Designing a minibinder against a Cupriavidus DUF4258 protein

We begin with a minibinder of 75 residues, which lays one strand alongside a strand of its target and brings its sheet and helix up against a target helix. That target is a DUF4258 domain-containing protein from Cupriavidus, or possibly one domain of it. Every structure and every change in binding we discuss comes from computation, with nothing measured.

Here is the target: MKIVISPAIAKKLVAKHGGIRDVEIRQAFANRVGQILVDDREEHASDPPTHWFCAKTDTGRMLKIVYVRRDDTIFLKTAYEPALPTVAFYRRMCLAGRS

And here is the starting design: MPAIRSILDYSVTRDGDTVTLHYRVEDEDGNVYFVRLRVRYDGDIARPSLIADPENARTPFRSWHDFYDAFLAAQ

Predicted structure:
Amino acid sequence: MKIVISPAIAKKLVAKHGGIRDVEIRQAFANRVGQILVDDREEHASDPPTHWFCAKTDTGRMLKIVYVRRDDTIFLKTAYEPALPTVAFYRRMCLAGRS
Amino acid sequence: MPAIRSILDYSVTRDGDTVTLHYRVEDEDGNVYFVRLRVRYDGDIARPSLIADPENARTPFRSWHDFYDAFLAAQ
């Protein structure tokens, strides 16, 4: 599966809280153990559904990854360090029964 | 609706390929709502949805995203 990170997105992510590099995003995709949440709102049916998950980089940095998918290609929308409540919420939905 | 003041408790039930999250929520005016999120799993994909609570038809949230946003704002 191909992961596309546009130059505009890459620039924005480097400028955010502590900066997030391409390699960290790709590590989060590779290290994902939780399931992927689909955000498919009915009133936004003309928009492609967003997908998101939380995963750690190789150094243990927790990232929230948000993307859209078309065919076998992932287009990154954003990435950032999630707040602890977001991580807890994700774990309840995507790691339930896995401890 | 008034902002969420706190999550009073929550529980999880699992039935095959689905998990239901049951939240008891208090708003800033002291009203209590029951919010139920059903999560269906298909391989690596989780599809959450807000489901009706027949014991509390007055849930203020239209979607699970609206609940999630309100939940985060309360933290």

Along the paired strands, binder D44 and A46 make backbone hydrogen bonds with the target stretch from I36 to V38. On the target helix, F89 is surrounded by binder L37, W64, F67, Y68 and F71, while target M93 meets a group that includes binder L21, V39, Y41 and P48. Each new design is made from the best so far, which we call the incumbent, and compared with it.

1. Our first substitution is S49T, in the binder's fourth strand, where the serine has no steady contact with the target. Predicted binding is essentially unchanged. Threonine finds no partner either, which may be why its extra methyl group adds nothing, and the starting design remains the incumbent.

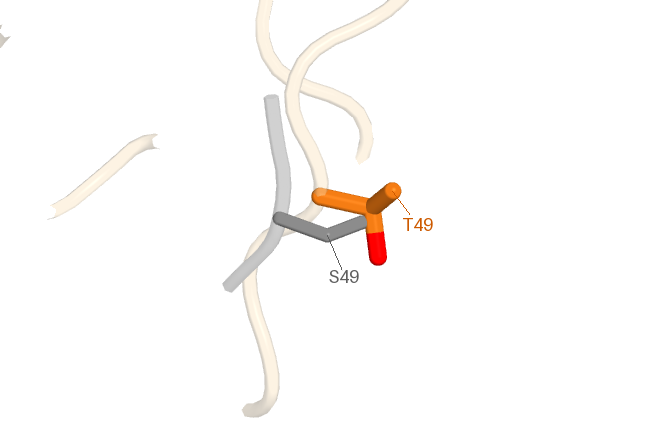
Binder S49T, with the old side chain gray and the new one orange; target residues, blue in these close-ups, are too distant to appear here. Here and below, any dashes link polar atoms that lie close in one sampled model; the text goes by what most predictions agree on, which may be fewer bonds.

2. Next comes I45L in the same strand, where the isoleucine rests against target I36 and V38. The modelled interface improves. Leucine keeps both partners, while binder R47 now reaches target V38 and binder W64 reaches target D39. Moving the side-chain branch away from the backbone may let the strands settle together more comfortably. We carry I45L forward.

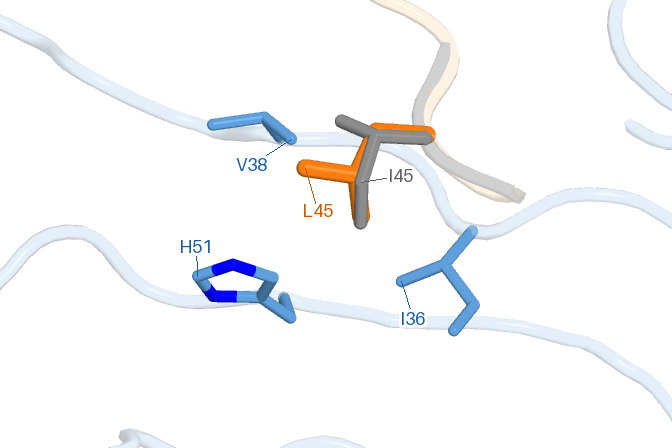
Binder I45L beside target I36, V38 and H51.

3. Now take that leucine, lying on target I36 and V38, and make L45T. This is disfavored by the calculation. Threonine holds on to V38 but loses I36, probably because it is too short and polar to cover this hydrophobic patch. Leucine stays.

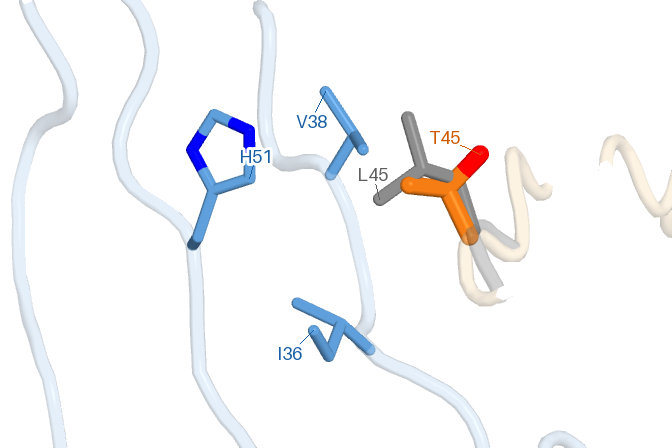
Binder L45T with target I36, V38 and H51.

4. We return to S49T, now with L45 present and the serine still without a steady target partner. The substitution is predicted to be severely damaging. The binder can no longer be placed on the target with confidence, so we have no contacts to explain the difference from design 1. The incumbent stands.

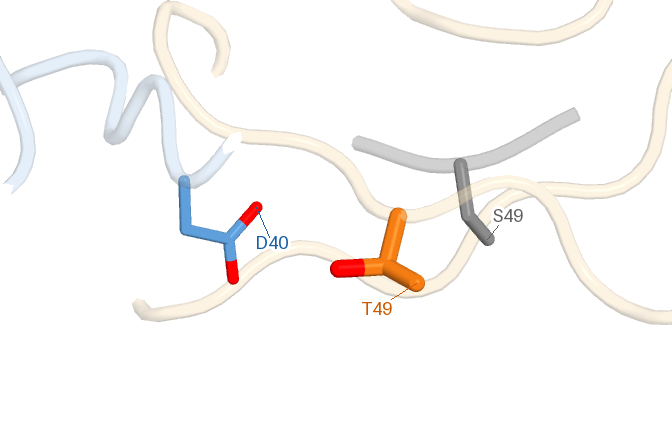
Binder S49T, overlaid on the earlier design's pose, near target D40.

5. This design combines P48F in the fourth strand with W64H in the helix. The proline touches target L37 and M93, and the tryptophan touches target D39 and F89. Predicted binding is reduced, and we keep neither. In a shifted pose, F48 meets target L37 and F89 and forms backbone hydrogen bonds with target V38 and D40. H64 hydrogen-bonds to D39 but leaves F89. Binder H65 loses its hydrogen bond to target D39 and its packing on R41, and binder Y23 leaves target R92. The rearrangement seems to cost more than it gains, though we cannot apportion the blame.

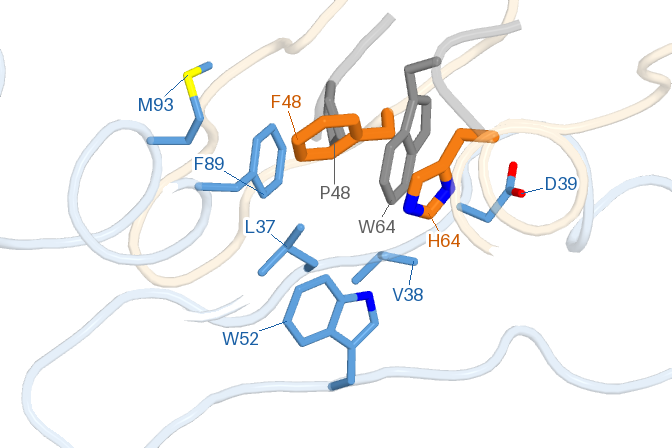
Binder P48F and W64H among target L37, V38, D39, W52, F89 and M93.

6. Consider two aromatics in the fourth strand, L45Y and R47F. Both old residues touch target V38, and the leucine also touches I36. Together they are predicted to be harmful. Y45 retains its predecessor's partners, reaches target H51 and hydrogen-bonds to target R69, while F47 stays on V38. Elsewhere, binder Y68 gains a hydrogen bond to target T86, and binder Y23 loses target R92. Perhaps the rings are too bulky for a good fit between the strands. Both are set aside.

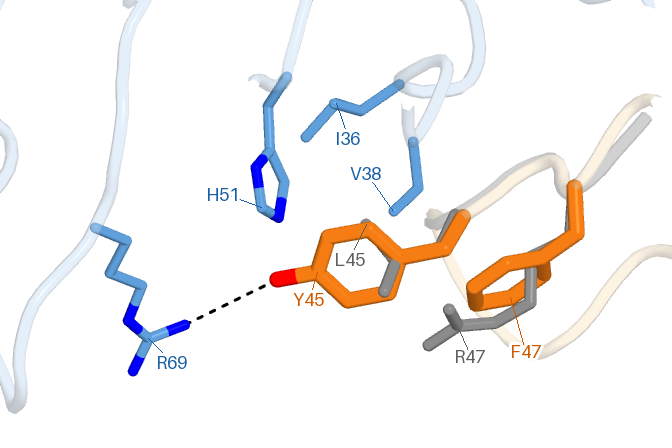
Binder L45Y and R47F with target I36, V38, H51 and R69.

7. What about L45F alone, replacing the leucine over target I36 and V38? The modelled interface deteriorates, so leucine remains. Phenylalanine touches both residues and adds target H51, which suggests that shape matters more here than reach.

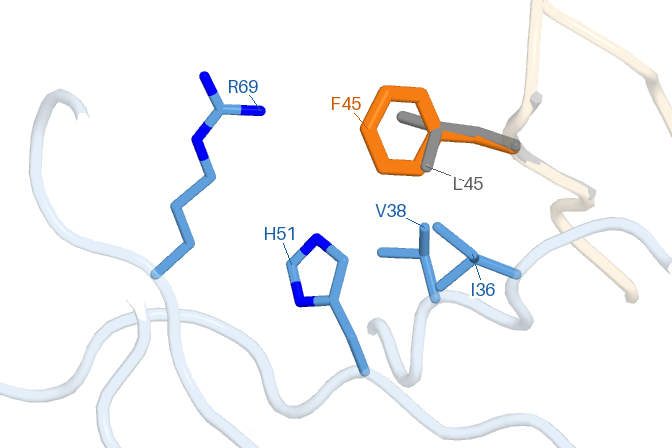
Binder L45F near target I36, V38, H51 and R69.

8. We move to the loop before that strand for G43E. The glycine's backbone hydrogen-bonds to target Q35. The calculation strongly disfavors this design and gives it no reliable placement on the target. Glycine can adopt backbone angles that strain other residues, and this loop may need that freedom. We retain G43.

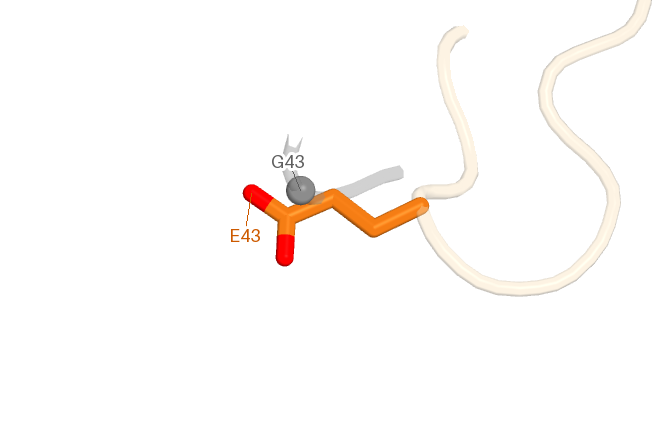
Binder G43E, overlaid on the earlier design's pose, with no target residue near enough to draw.

9. Here Y41R, in the third strand, comes with R47T. The tyrosine lies against target Q35 and M93 and hydrogen-bonds to the M93 backbone, while R47 touches target V38. The pair is predicted to be damaging and is dropped. R41 keeps the backbone bond and adds a hydrogen bond to Q35, but no longer packs against M93, and T47 only grazes V38. Binder R14 and A46 gain packing on target A96 and Q35 respectively, while binder Y23 loses target R92. Poorer cover of M93 and V38 is a plausible cause, and either substitution could contribute.

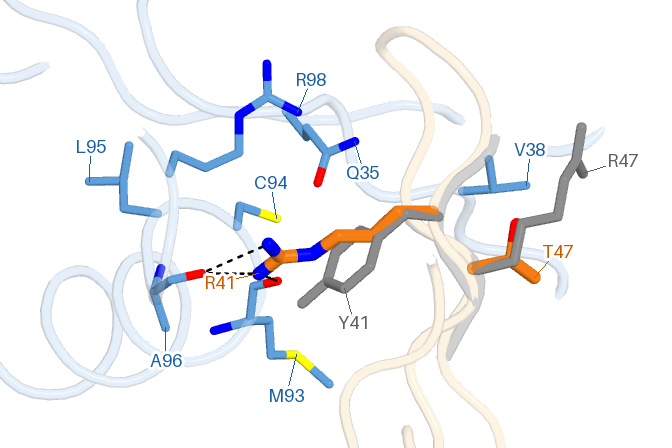
Binder Y41R and R47T with target residues including Q35, V38, M93 and A96.

10. Near the binder's C terminus, we make L72V in the helix and A74M in the following loop. The leucine touches target P85, and the alanine has no steady partner. This design is favored by the calculation. V72 contacts target P85 and T86, and binder Y68 gains a hydrogen bond to T86, while M74 makes no lasting target contact. The smaller valine may let the helices sit closer, but neither substitution is tested alone. Both join the incumbent.

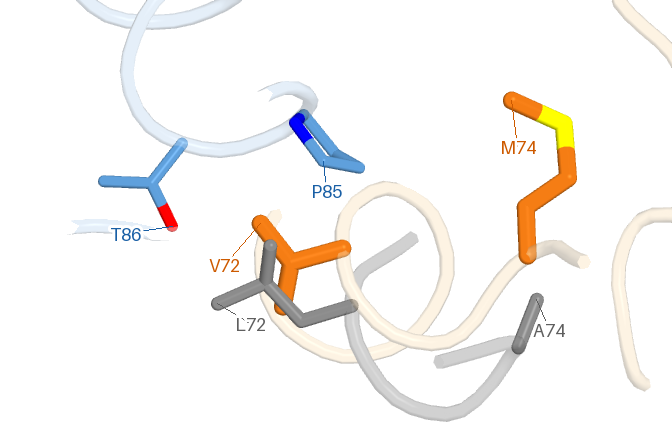
Binder L72V and A74M with target P85 and T86.

11. Back in the fourth strand, A46N changes a residue whose backbone hydrogen-bonds to target I36 and V38. Predicted binding is sharply reduced, and no trustworthy arrangement of the complex emerges. A likely reading is that the larger, polar asparagine lacks room and disrupts the strand pairing. Alanine stays.

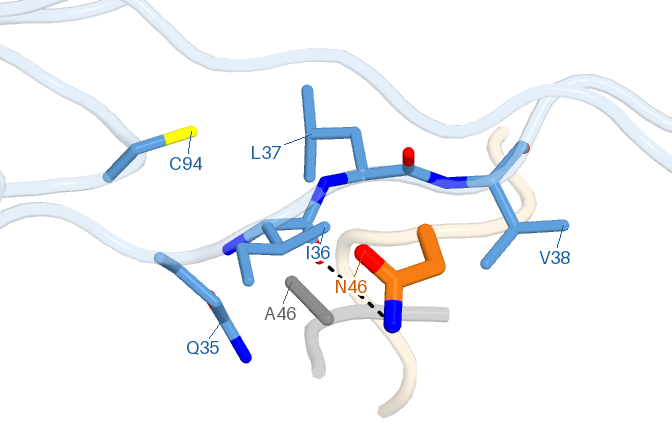
Binder A46N among target Q35, I36, L37, V38 and C94.

12. In the second strand we try V19Q, where the valine only brushes target A96. This is predicted to be advantageous. Glutamine rests more fully against A96, presumably because its longer side chain spans the gap while its amide can remain in water. This design becomes the incumbent.

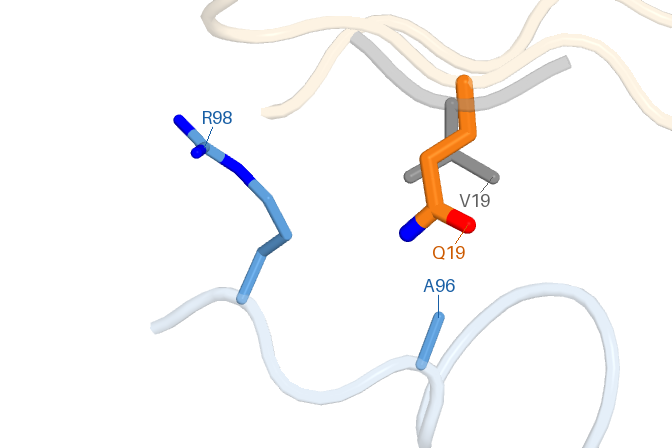
Binder V19Q beside target A96 and R98.

13. Further along that strand, Y23F removes the hydroxyl from a ring lying against target R92. The substitution is predicted to be tolerated. Phenylalanine keeps the contact, suggesting that the ring is sufficient. Binder Y41 loses its packing on target M93 and binder Y68 its hydrogen bond to target T86, at no evident cost. With nothing gained, we keep tyrosine.

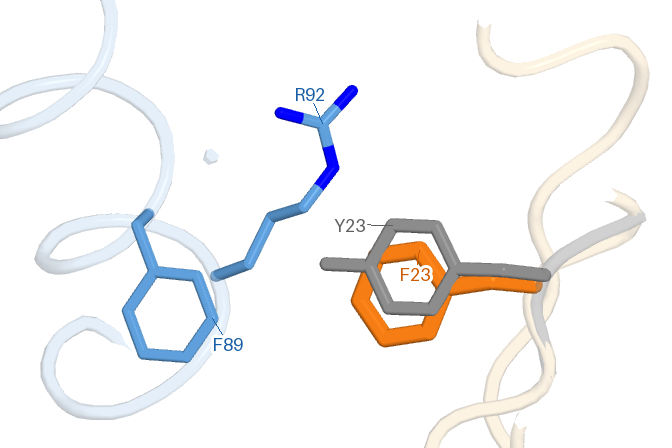
Binder Y23F with target F89 and R92.

14. We apply S49T to the present incumbent, whose serine again lacks a steady target contact. This time it is predicted to be harmless, though it offers no gain and is not kept. Threonine also stays out of the interface, leaving the result of design 4 unexplained.

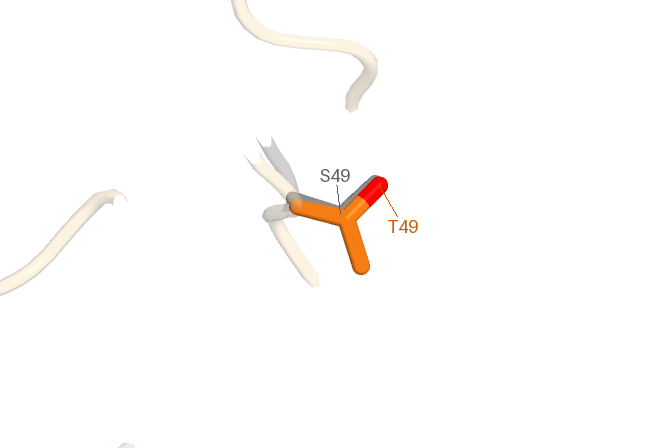
Binder S49T, with no target residue close enough to show.

15. Now we pair Y23R with L45N, replacing the ring on target R92 and the leucine on target I36 and V38. The modelled interface deteriorates badly. R23 has no steady partner, and N45 retains only V38. Binder Y10 and L21 also leave R92, and binder H65 loses its bond to the backbone of target R41, although binder D9 gains a salt bridge with R92 and binder Q75 touches target P85. Charge repulsion near R92 and an uncovered I36 could both contribute. We keep neither substitution.

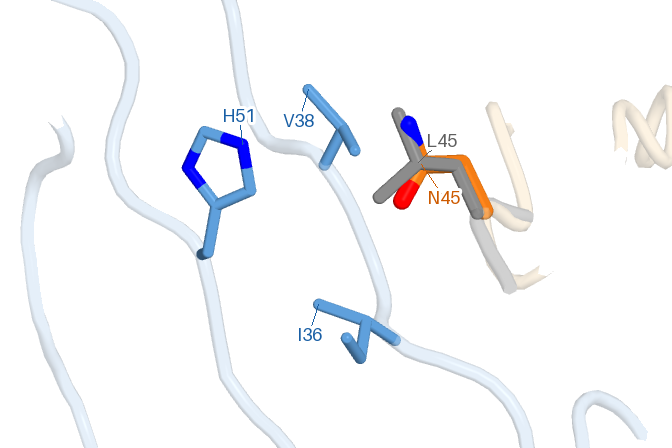
Binder L45N with target I36, V38 and H51.

16. In the first strand, D9A removes a charge that has no steady target partner in the incumbent. Predicted binding is about the same. Alanine makes no lasting contact either, which probably explains the indifference, although binder Y41 loses its packing on target M93. The incumbent keeps D9.

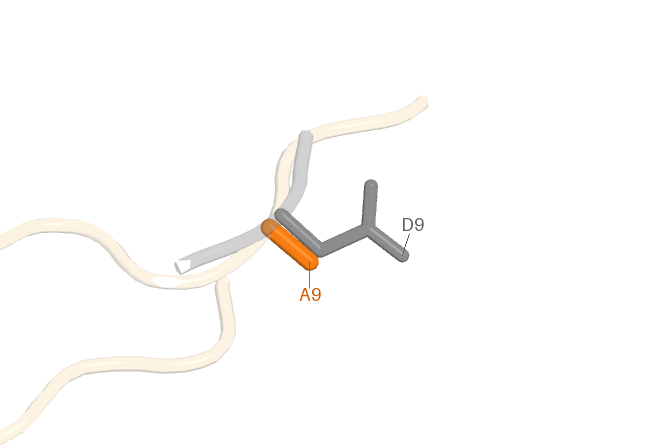
Binder D9A, with no target residue within drawing range.

Our best is therefore design 12, which carries V19Q, I45L, L72V and A74M. Its predicted binding is greatly improved over the start, and its interface is modelled with confidence.

Here is its sequence: MPAIRSILDYSVTRDGDTQTLHYRVEDEDGNVYFVRLRVRYDGDLARPSLIADPENARTPFRSWHDFYDAFVAMQ

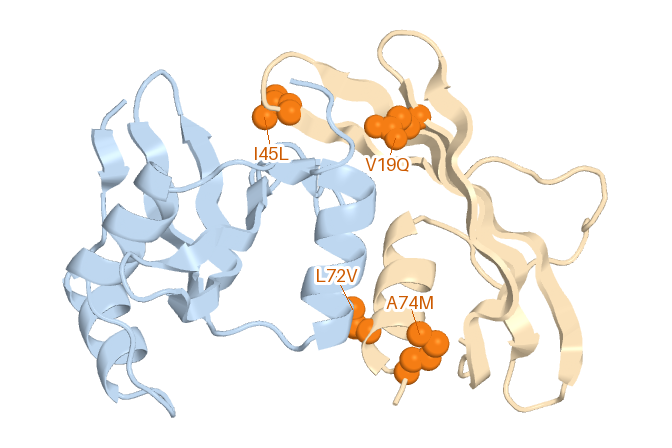
The final complex, with the target pale blue, the binder pale orange and the side chains that differ from the start as orange spheres.

So what does this target want from a binder? The predictions favor a strand paired with target I36 to V38 through the backbones of binder D44 and A46, with glycine at 43 and a small alanine at 46. At binder position 45, they prefer leucine to isoleucine, threonine or phenylalanine.

They also favor designs that keep hydrophobic cover on the target helix. Binder L37, W64, F67, Y68 and F71 enclose target F89, while binder L21, V39, Y41 and P48 cover target M93. A tyrosine or phenylalanine at binder position 23 serves against target R92. At the edges, the preferred design has Q19 reaching target A96, and V72, introduced together with M74, against target P85 and T86. Binder D44 and D69 add salt bridges to target R32 and R41 respectively, and binder H65 hydrogen-bonds along target D39 to R41.

The predictions argue against enlarging binder G43 or A46, putting short polar or aromatic side chains at 45, and trading established hydrophobic packing for extra polar contacts.